Q: The target is a bacterial HicA family toxin from a type II toxin-antitoxin system.

Target sequence: MTIKARQFDRLVQKLGLKTRSSDHLLAWFEHEGKVITRTKRSRGSSSDLPMQHSIRQQLKMNEREFQSAVGCTLTKEDYLDILRKKRLL

Starting minibinder: NEIIDLLWEIDLTYQNIQVNQQILRRLQQARQSGNYGYEPGQEQDSGGSEQQQLQRLERQIRLYRRYIRRDFRRLRYFQRRLRRALRRAA

Here is the predicted structure of the unmutated complex.
């Protein structure tokens, strides 16, 4: 599966990830003051992101969950449940 | 903070390399075993003729080799920047 920069950005907004511009756009999920997961995307407006498999694994999602996140059907509460089941919270 | 950002860039770049190396190994194994329909992260084989599948597989192998080479260059770049930043902070 290939994702675009705008799909990444919508995912960031929906899941409430924080971001910071570096050489890449860094993004992370914060819970109770702690960084739980973190990822990055290449900067720019290019359509396809070459690191989609890394982004999925860095966000601790399986392929089905990631497809739901990219399609904006995975809620922030769903993501919290994923992280709880993996004992990352 | 430059040092914190560089540490994150290094760690995430290293993770990208590991992920892509694993995918490349699987692609190469699929080519050697004749499993030309293999697609990374997919439950189902790719469509098309055997020749089309092999051409797609070969393109994927070249693509992931390119990603890995670029990320090694980035890793070395970030590591050099980190060394300089740490010397300035000392």
């Amino acid at each position: 599966m290939t994702i675009k920069a705008r799909q990444f950005d919508r995912l960031v907004q929906k899941l409430g990830l924080k971001t910071r511009s570096s050489d890449h756009l860094l993004a992370w999920f914060e819970h109770e003051g702690k960084v739980i997961t973190r990822t990055k995307r290449s900067r720019g407006s290019s359509s396809d992101l070459p690191m989609q498999h890394s982004i999925r694994q860095q966000l601790k999602m399986n392929e089905r969950e990631f497809q739901s996140a990219v399609g904006c059907t995975l809620t922030k509460e769903d993501y919290l449940d994923i992280l709880r089941k993996k004992r990352l919270l | 903070n430059e040092i914190i950002d560089l540490l994150w860039e290094i760690d995430l770049t290293y993770q990208n390399i590991q992920v892509n190396q694993q995918i490349l190994r699987r692609l190469q194994q699929a080519r050697q075993s004749g499993n030309y329909g293999y697609e990374p992260g997919q439950e189902q084989d790719s469509g098309g003729s055997e020749q089309q599948q092999l051409q797609r597989l070969e393109r994927q192998i070249r693509l992931y080799r390119r990603y890995i080479r670029r990320d090694f260059r980035r890793l070395r770049y970030f590591q050099r920047r980190l060394r300089r930043a740490l010397r300035r902070a000392a």

A: All structures and binding effects here are computed estimates, untested by experiment.

Q: In the binder's first helix, Asp5 forms a salt bridge with target Arg20 and touches Ser22, while Gln15 grazes target Gln58. Is Asp5Ala with Gln15His tolerated?

A: No, predicted affinity falls sharply, and no reliable bound arrangement emerges. Losing the polar contact at position 5 may contribute, but either substitution could be responsible.

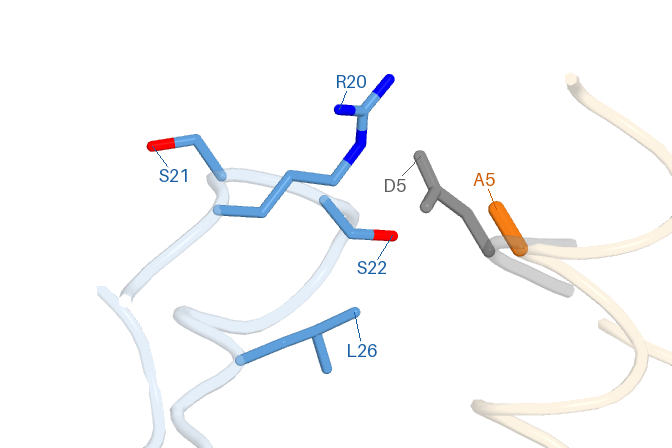
Asp5Ala overlaid on the earlier pose, with the old side chain gray, the new one orange, and target Arg20, Ser22 and neighbors blue. The close-ups each come from a single predicted structure, whose polar contacts are dashed; a bond that most other predictions lack is treated as absent in the text.

Q: Binder Glu9 hydrogen-bonds to the target's Ser22–His24 loop and pairs with its Lys40; binder Ile23 rests against target His53. How does Glu9Asp with Ile23Val rank against the starting design?

A: The starting design is predicted to bind far more strongly. The mutant cannot be placed confidently, perhaps because the shorter side chains fall short of their partners.

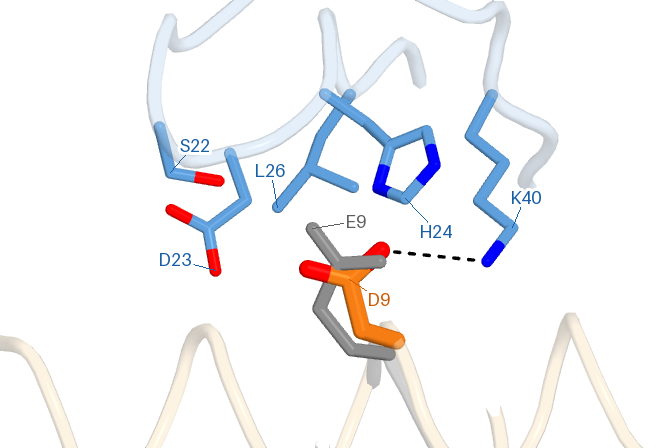
Glu9Asp beside target Ser22, Asp23, His24 and Lys40.

Q: Binder Asn16 hydrogen-bonds to target Ser54, and loop residue Gly41 brushes target Glu63. Can I order Asn16His with Gly41Tyr without losing binding?

A: No, binding is expected to drop. His16 lies against target Met51 and Ser54, Tyr41 meets target His53 and Glu63, and binder Gln15 gains a hydrogen bond to target Gln58. These gains may not repay the lost bond to Ser54.

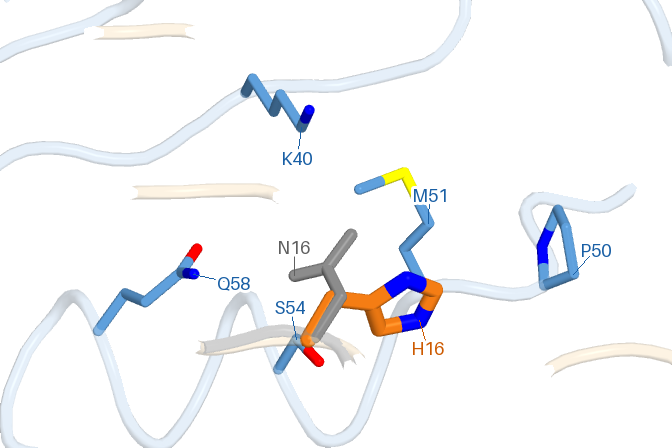
Asn16His near target Met51, Ser54 and Gln58.

Q: Binder Asn1 hardly reaches target Arg20, while Thr13 hydrogen-bonds to target Lys40. Should Asn1Lys with Thr13Val go into affinity maturation?

A: No, the pair severely undermines modeled binding and leaves the binder's placement uncertain. Valine lacks threonine's hydroxyl, a plausible cause, though the new lysine could also repel target Arg20.

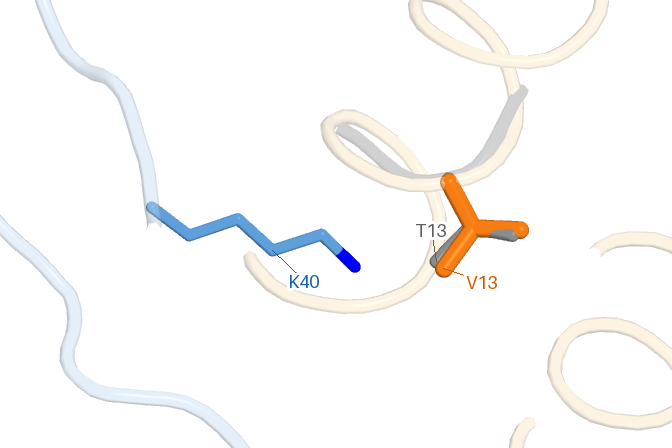
Thr13Val overlaid on the earlier pose beside target Lys40.

Q: Binder Asp5 pairs with target Arg20, while Asn20, further along the first helix, has no stable partner. What does Asp5Asn with Asn20Phe do to binding?

A: It strengthens predicted binding, making this mutant the current lead. Asn5 hydrogen-bonds to target Arg20 and still touches Ser22, which binder Glu9 now also leans against. Phe20 covers target Pro50. Burying that nonpolar ring may help, although neither substitution is assessed alone.

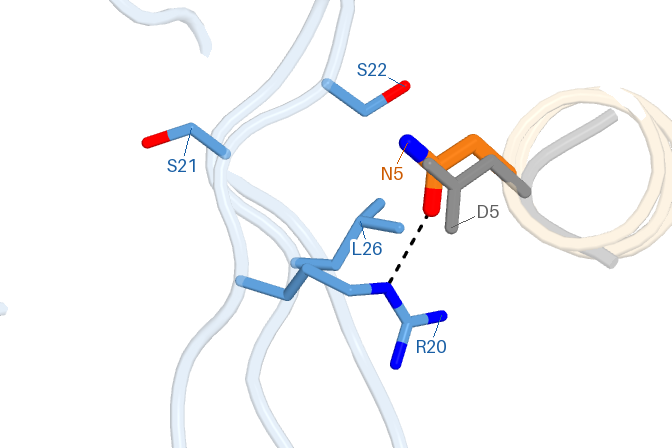
Asp5Asn beside target Arg20 and Ser22.

Q: Binder Phe20 now sits on target Pro50, and loop residue Pro40 skims target His53. Is Phe20Arg with Pro40Ala tolerated?

A: No, computed affinity drops steeply, with no dependable pose. A charged arginine probably suits the proline surface poorly, and the binder's loop may also loosen without its own proline.

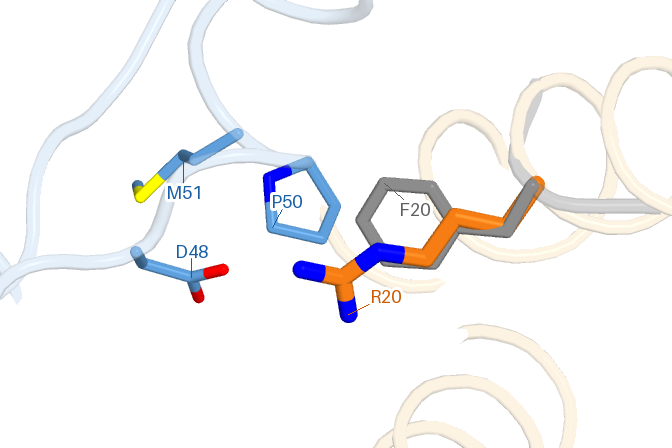
Phe20Arg overlaid on the earlier pose near target Asp48, Pro50 and Met51.

Q: Binder Glu9 links the target's His24 loop and Lys40; Tyr67, in the second helix, contacts target Asp48 and Pro50. Which binds more strongly, Glu9Asp with Tyr67Lys or the current lead?

A: The current lead, by a wide predicted margin. The mutant's contacts are too uncertain to read. Both mutants carrying Asp9 fare badly, suggesting that glutamate's reach matters, though each has another substitution.

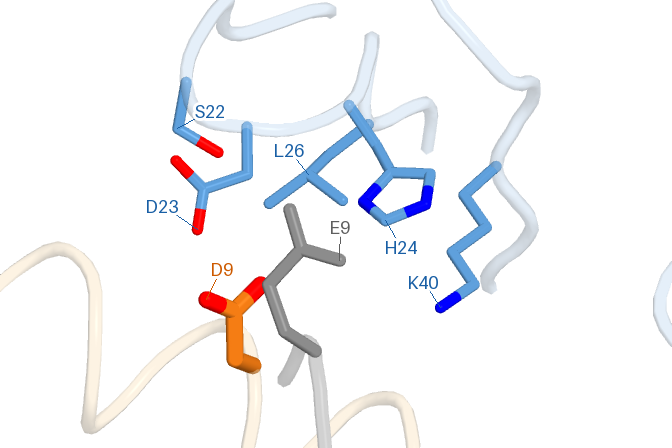
Glu9Asp facing target Ser22, Asp23, His24 and Lys40.

Q: Binder Val19 touches target His53, Ser54 and Gln57, and Tyr64 rests on target Pro50. Can I safely order Val19Ile with Tyr64Phe?

A: Yes, binding is predicted to improve, and this becomes the current lead. Ile19 keeps target Ser54 and Gln57, while Phe64 contacts target Pro50 and His53. Binder Phe20 also reaches target Ser54. Together, the more hydrophobic side chains may fit this target helix better.

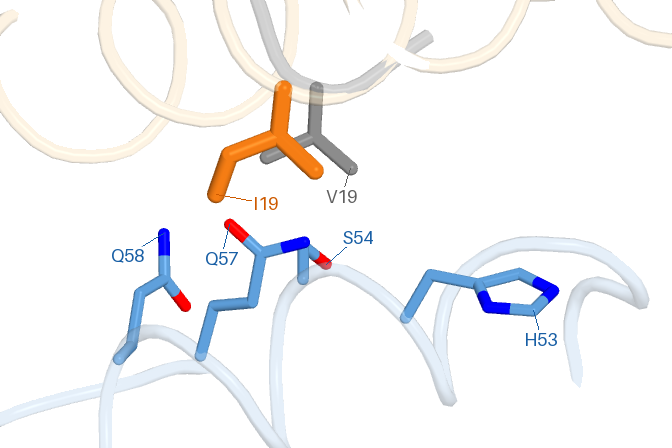
Val19Ile against target His53, Ser54 and Gln57.

Q: Binder Trp8 lies against target Leu26, Trp28 and Arg38, next to Glu9 and its polar network. Should Trp8Phe with Glu9Tyr enter affinity maturation?

A: No, modeled binding is much weaker. Phe8 contacts target Leu26, Val35 and Arg38. Tyr9 holds only target His24, losing the Lys40 salt bridge. Binder Thr13 and Gln15 lose their hydrogen bonds, and Asn5 leaves target Ser22. The dismantled polar network is the likeliest cause.

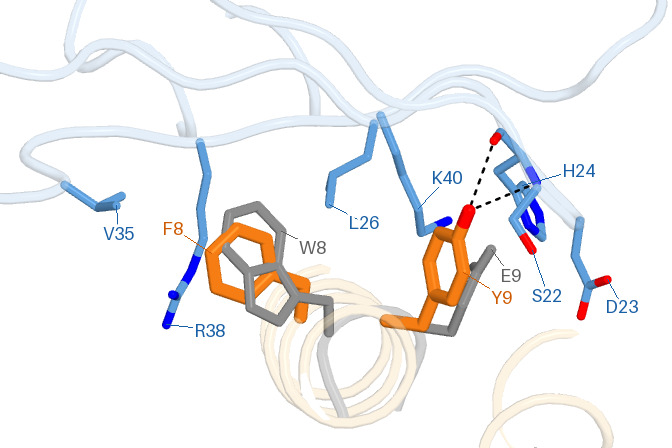
Glu9Tyr and Trp8Phe among target His24, Leu26, Arg38 and Lys40.

Q: Binder Trp8 spans target Leu26, Trp28 and Arg38, and Tyr67 covers target Asp48 and Pro50. What does Trp8Val with Tyr67Ala do?

A: It strengthens predicted binding, and both substitutions join the current lead. Val8 retains target Leu26 and Arg38, Ala67 retains target Pro50, and binder Asn5 settles against target Arg20. The large rings seem dispensable, but the contacts do not clearly explain the gain.

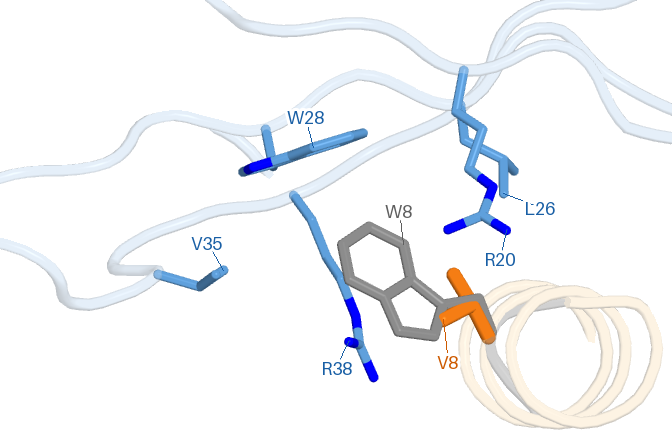
Trp8Val near target Leu26, Trp28 and Arg38.

Q: Glu43 in the binder's loop forms a salt bridge with target Arg64; binder Phe72 has no lasting target contact. Is Glu43Gln with Phe72Gln tolerated?

A: Yes, computed affinity is about the same, and the current lead stays. Neither glutamine engages the target, and binder Arg70 also loses its salt bridge to target Asp48. Both bridges may be worth little, as is common for pairs exposed to water.

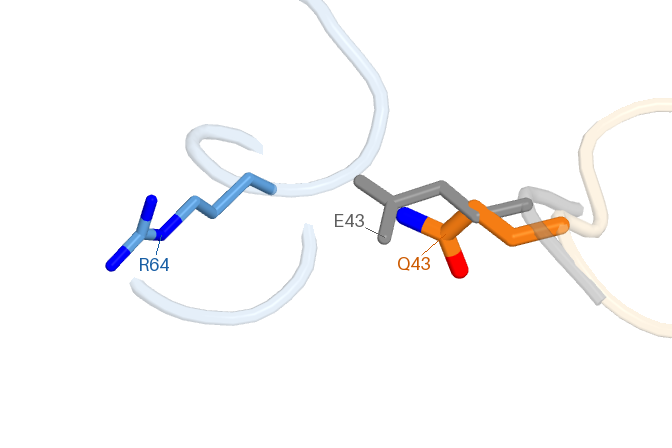
Glu43Gln beside target Arg64.

Q: Binder Ile4 has no consistent partner, and Leu63 touches target Leu49. How does Ile4Glu with Leu63Ile rank against the current lead?

A: They look equivalent in the predictions, so neither substitution is kept. Glu4 grazes target Arg20 as binder Asn5 loses its packing there, and Ile63 touches target Leu49 and Pro50. Isoleucine probably fills leucine's nonpolar role.

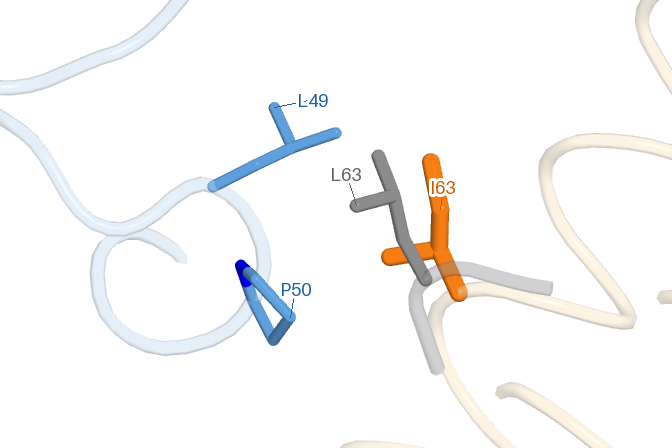
Leu63Ile against target Leu49 and Pro50.

Q: Binder Ile19 contacts target Ser54 and Gln57, and Tyr77 just reaches target Asp23. Can I order Ile19Thr with Tyr77Asn without losing binding?

A: Yes, binding is expected to hold steady, though the current lead remains. Thr19 touches target His53 and hydrogen-bonds to Gln57, while Asn77 has no stable partner. The new bond may offset two losses: binder Gln15 to target Gln58, and binder Phe20 to target Ser54.

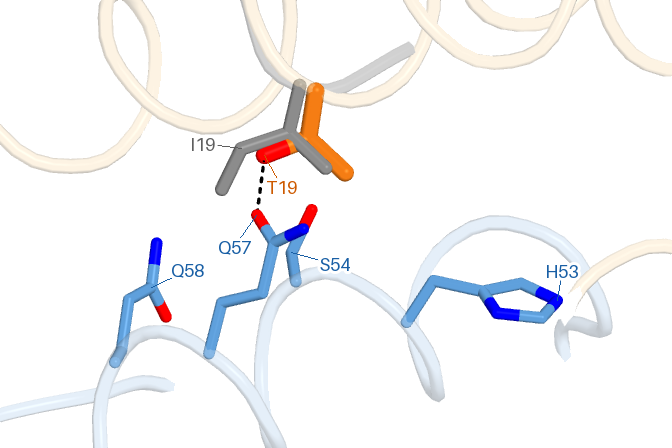
Ile19Thr near target His53, Ser54 and Gln57.

Q: Binder Gln32 and Glu50, one in each helix, make no regular target contact. Should Gln32Ala with Glu50Pro go into affinity maturation?

A: It is optional; predicted binding is essentially unaffected, and the pair is not carried forward. Neither new residue engages the target. Proline often disrupts helices, but is probably accepted here because it sits at the start of one.

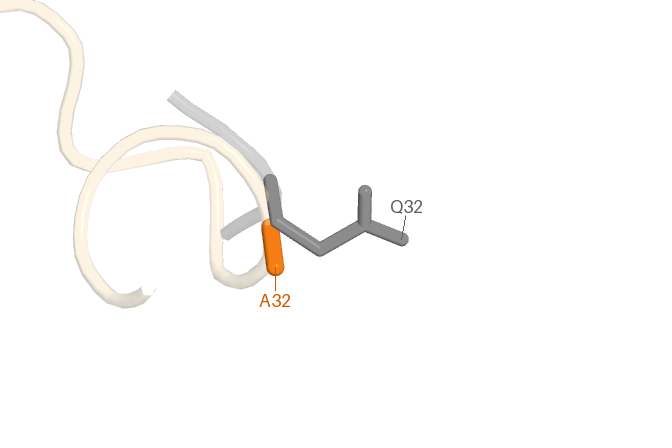
Gln32Ala, with no target residue close enough to draw.

Q: Binder Asn5 lies against target Arg20 and Ser22, and Phe64 against target Pro50 and His53. What does Asn5Phe with Phe64Gln do?

A: It greatly weakens modeled binding. Phe5 contacts target Arg20, Leu26 and Trp28, but both it and binder Glu9 lose packing against target Ser22. Gln64 keeps only target Pro50. Bulk beside the polar network, the loss of the ring at 64, or both could be responsible.

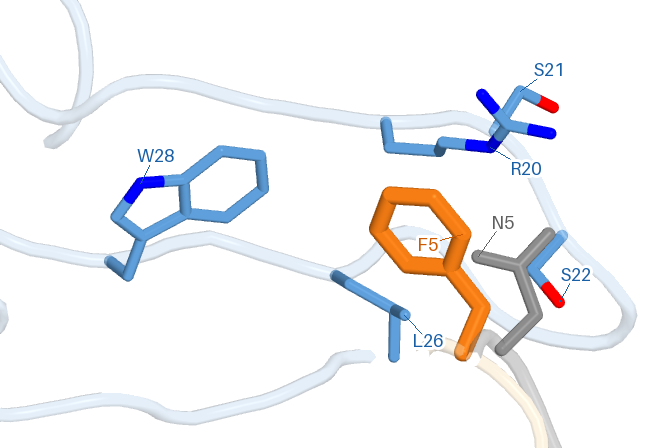
Asn5Phe among target Arg20, Ser22, Leu26 and Trp28.

Q: Ser49 in the binder's loop has no persistent partner, and Tyr77 brushes target Asp23. Is Ser49Thr with Tyr77Ser tolerated?

A: Yes, with predicted affinity about unchanged, so the current lead stands. Neither new residue holds the target, suggesting that both positions are peripheral. Binder Asn5 loses its packing against target Arg20 at no evident cost.

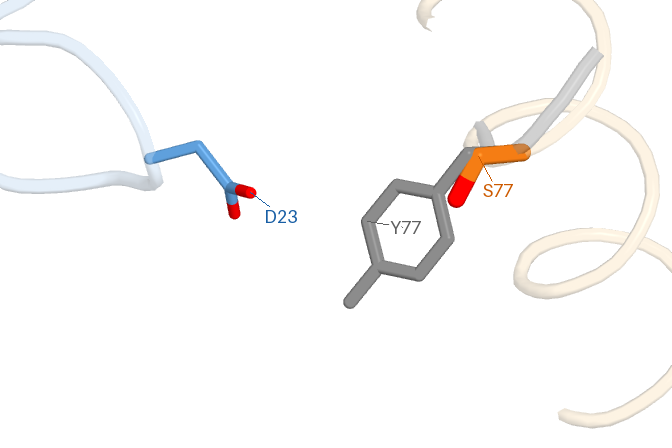
Tyr77Ser near target Asp23.

Q: Which design is best overall?

A: The one combining Asp5Asn, Trp8Val, Val19Ile, Asn20Phe, Tyr64Phe and Tyr67Ala. It is predicted to bind far better than the starting design, with a confidently modeled interface.

Final sequence: NEIINLLVEIDLTYQNIQIFQQILRRLQQARQSGNYGYEPGQEQDSGGSEQQQLQRLERQIRLFRRAIRRDFRRLRYFQRRLRRALRRAA

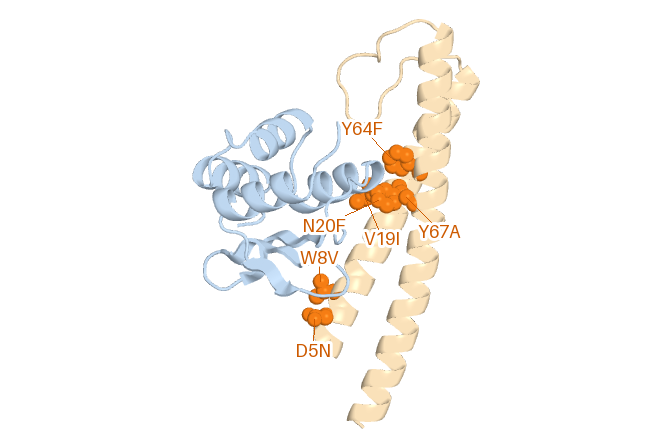
The final complex, with the target pale blue, the binder pale orange and the substituted side chains as orange spheres.

Q: What does this target want from a binder?

A: The predictions favor a polar anchor on the first helix, though paired substitutions make each position's role an inference. Glu9 holds the target's Ser22–His24 loop and shares target Lys40 with Thr13, while Asn16 hydrogen-bonds to target Ser54 and Gln58. A small polar residue such as Asn5 suits target Arg20. Binder Asp11 and Leu12 meet target Arg38, and binder Arg74, Phe78 and Arg81 line target Asp23 and His24, but none of these five is varied.

Around target Leu49 to Ser54, the predictions favor nonpolar side chains: Phe20, Phe64, and leucine or isoleucine at 63. Binder position 19 accepts isoleucine or threonine, and small Val8 and Ala67 suffice. They argue against shortening or enlarging Glu9, removing Thr13's hydroxyl, or placing histidine at 16, alanine or phenylalanine at 5, arginine at 20 or glutamine at 64.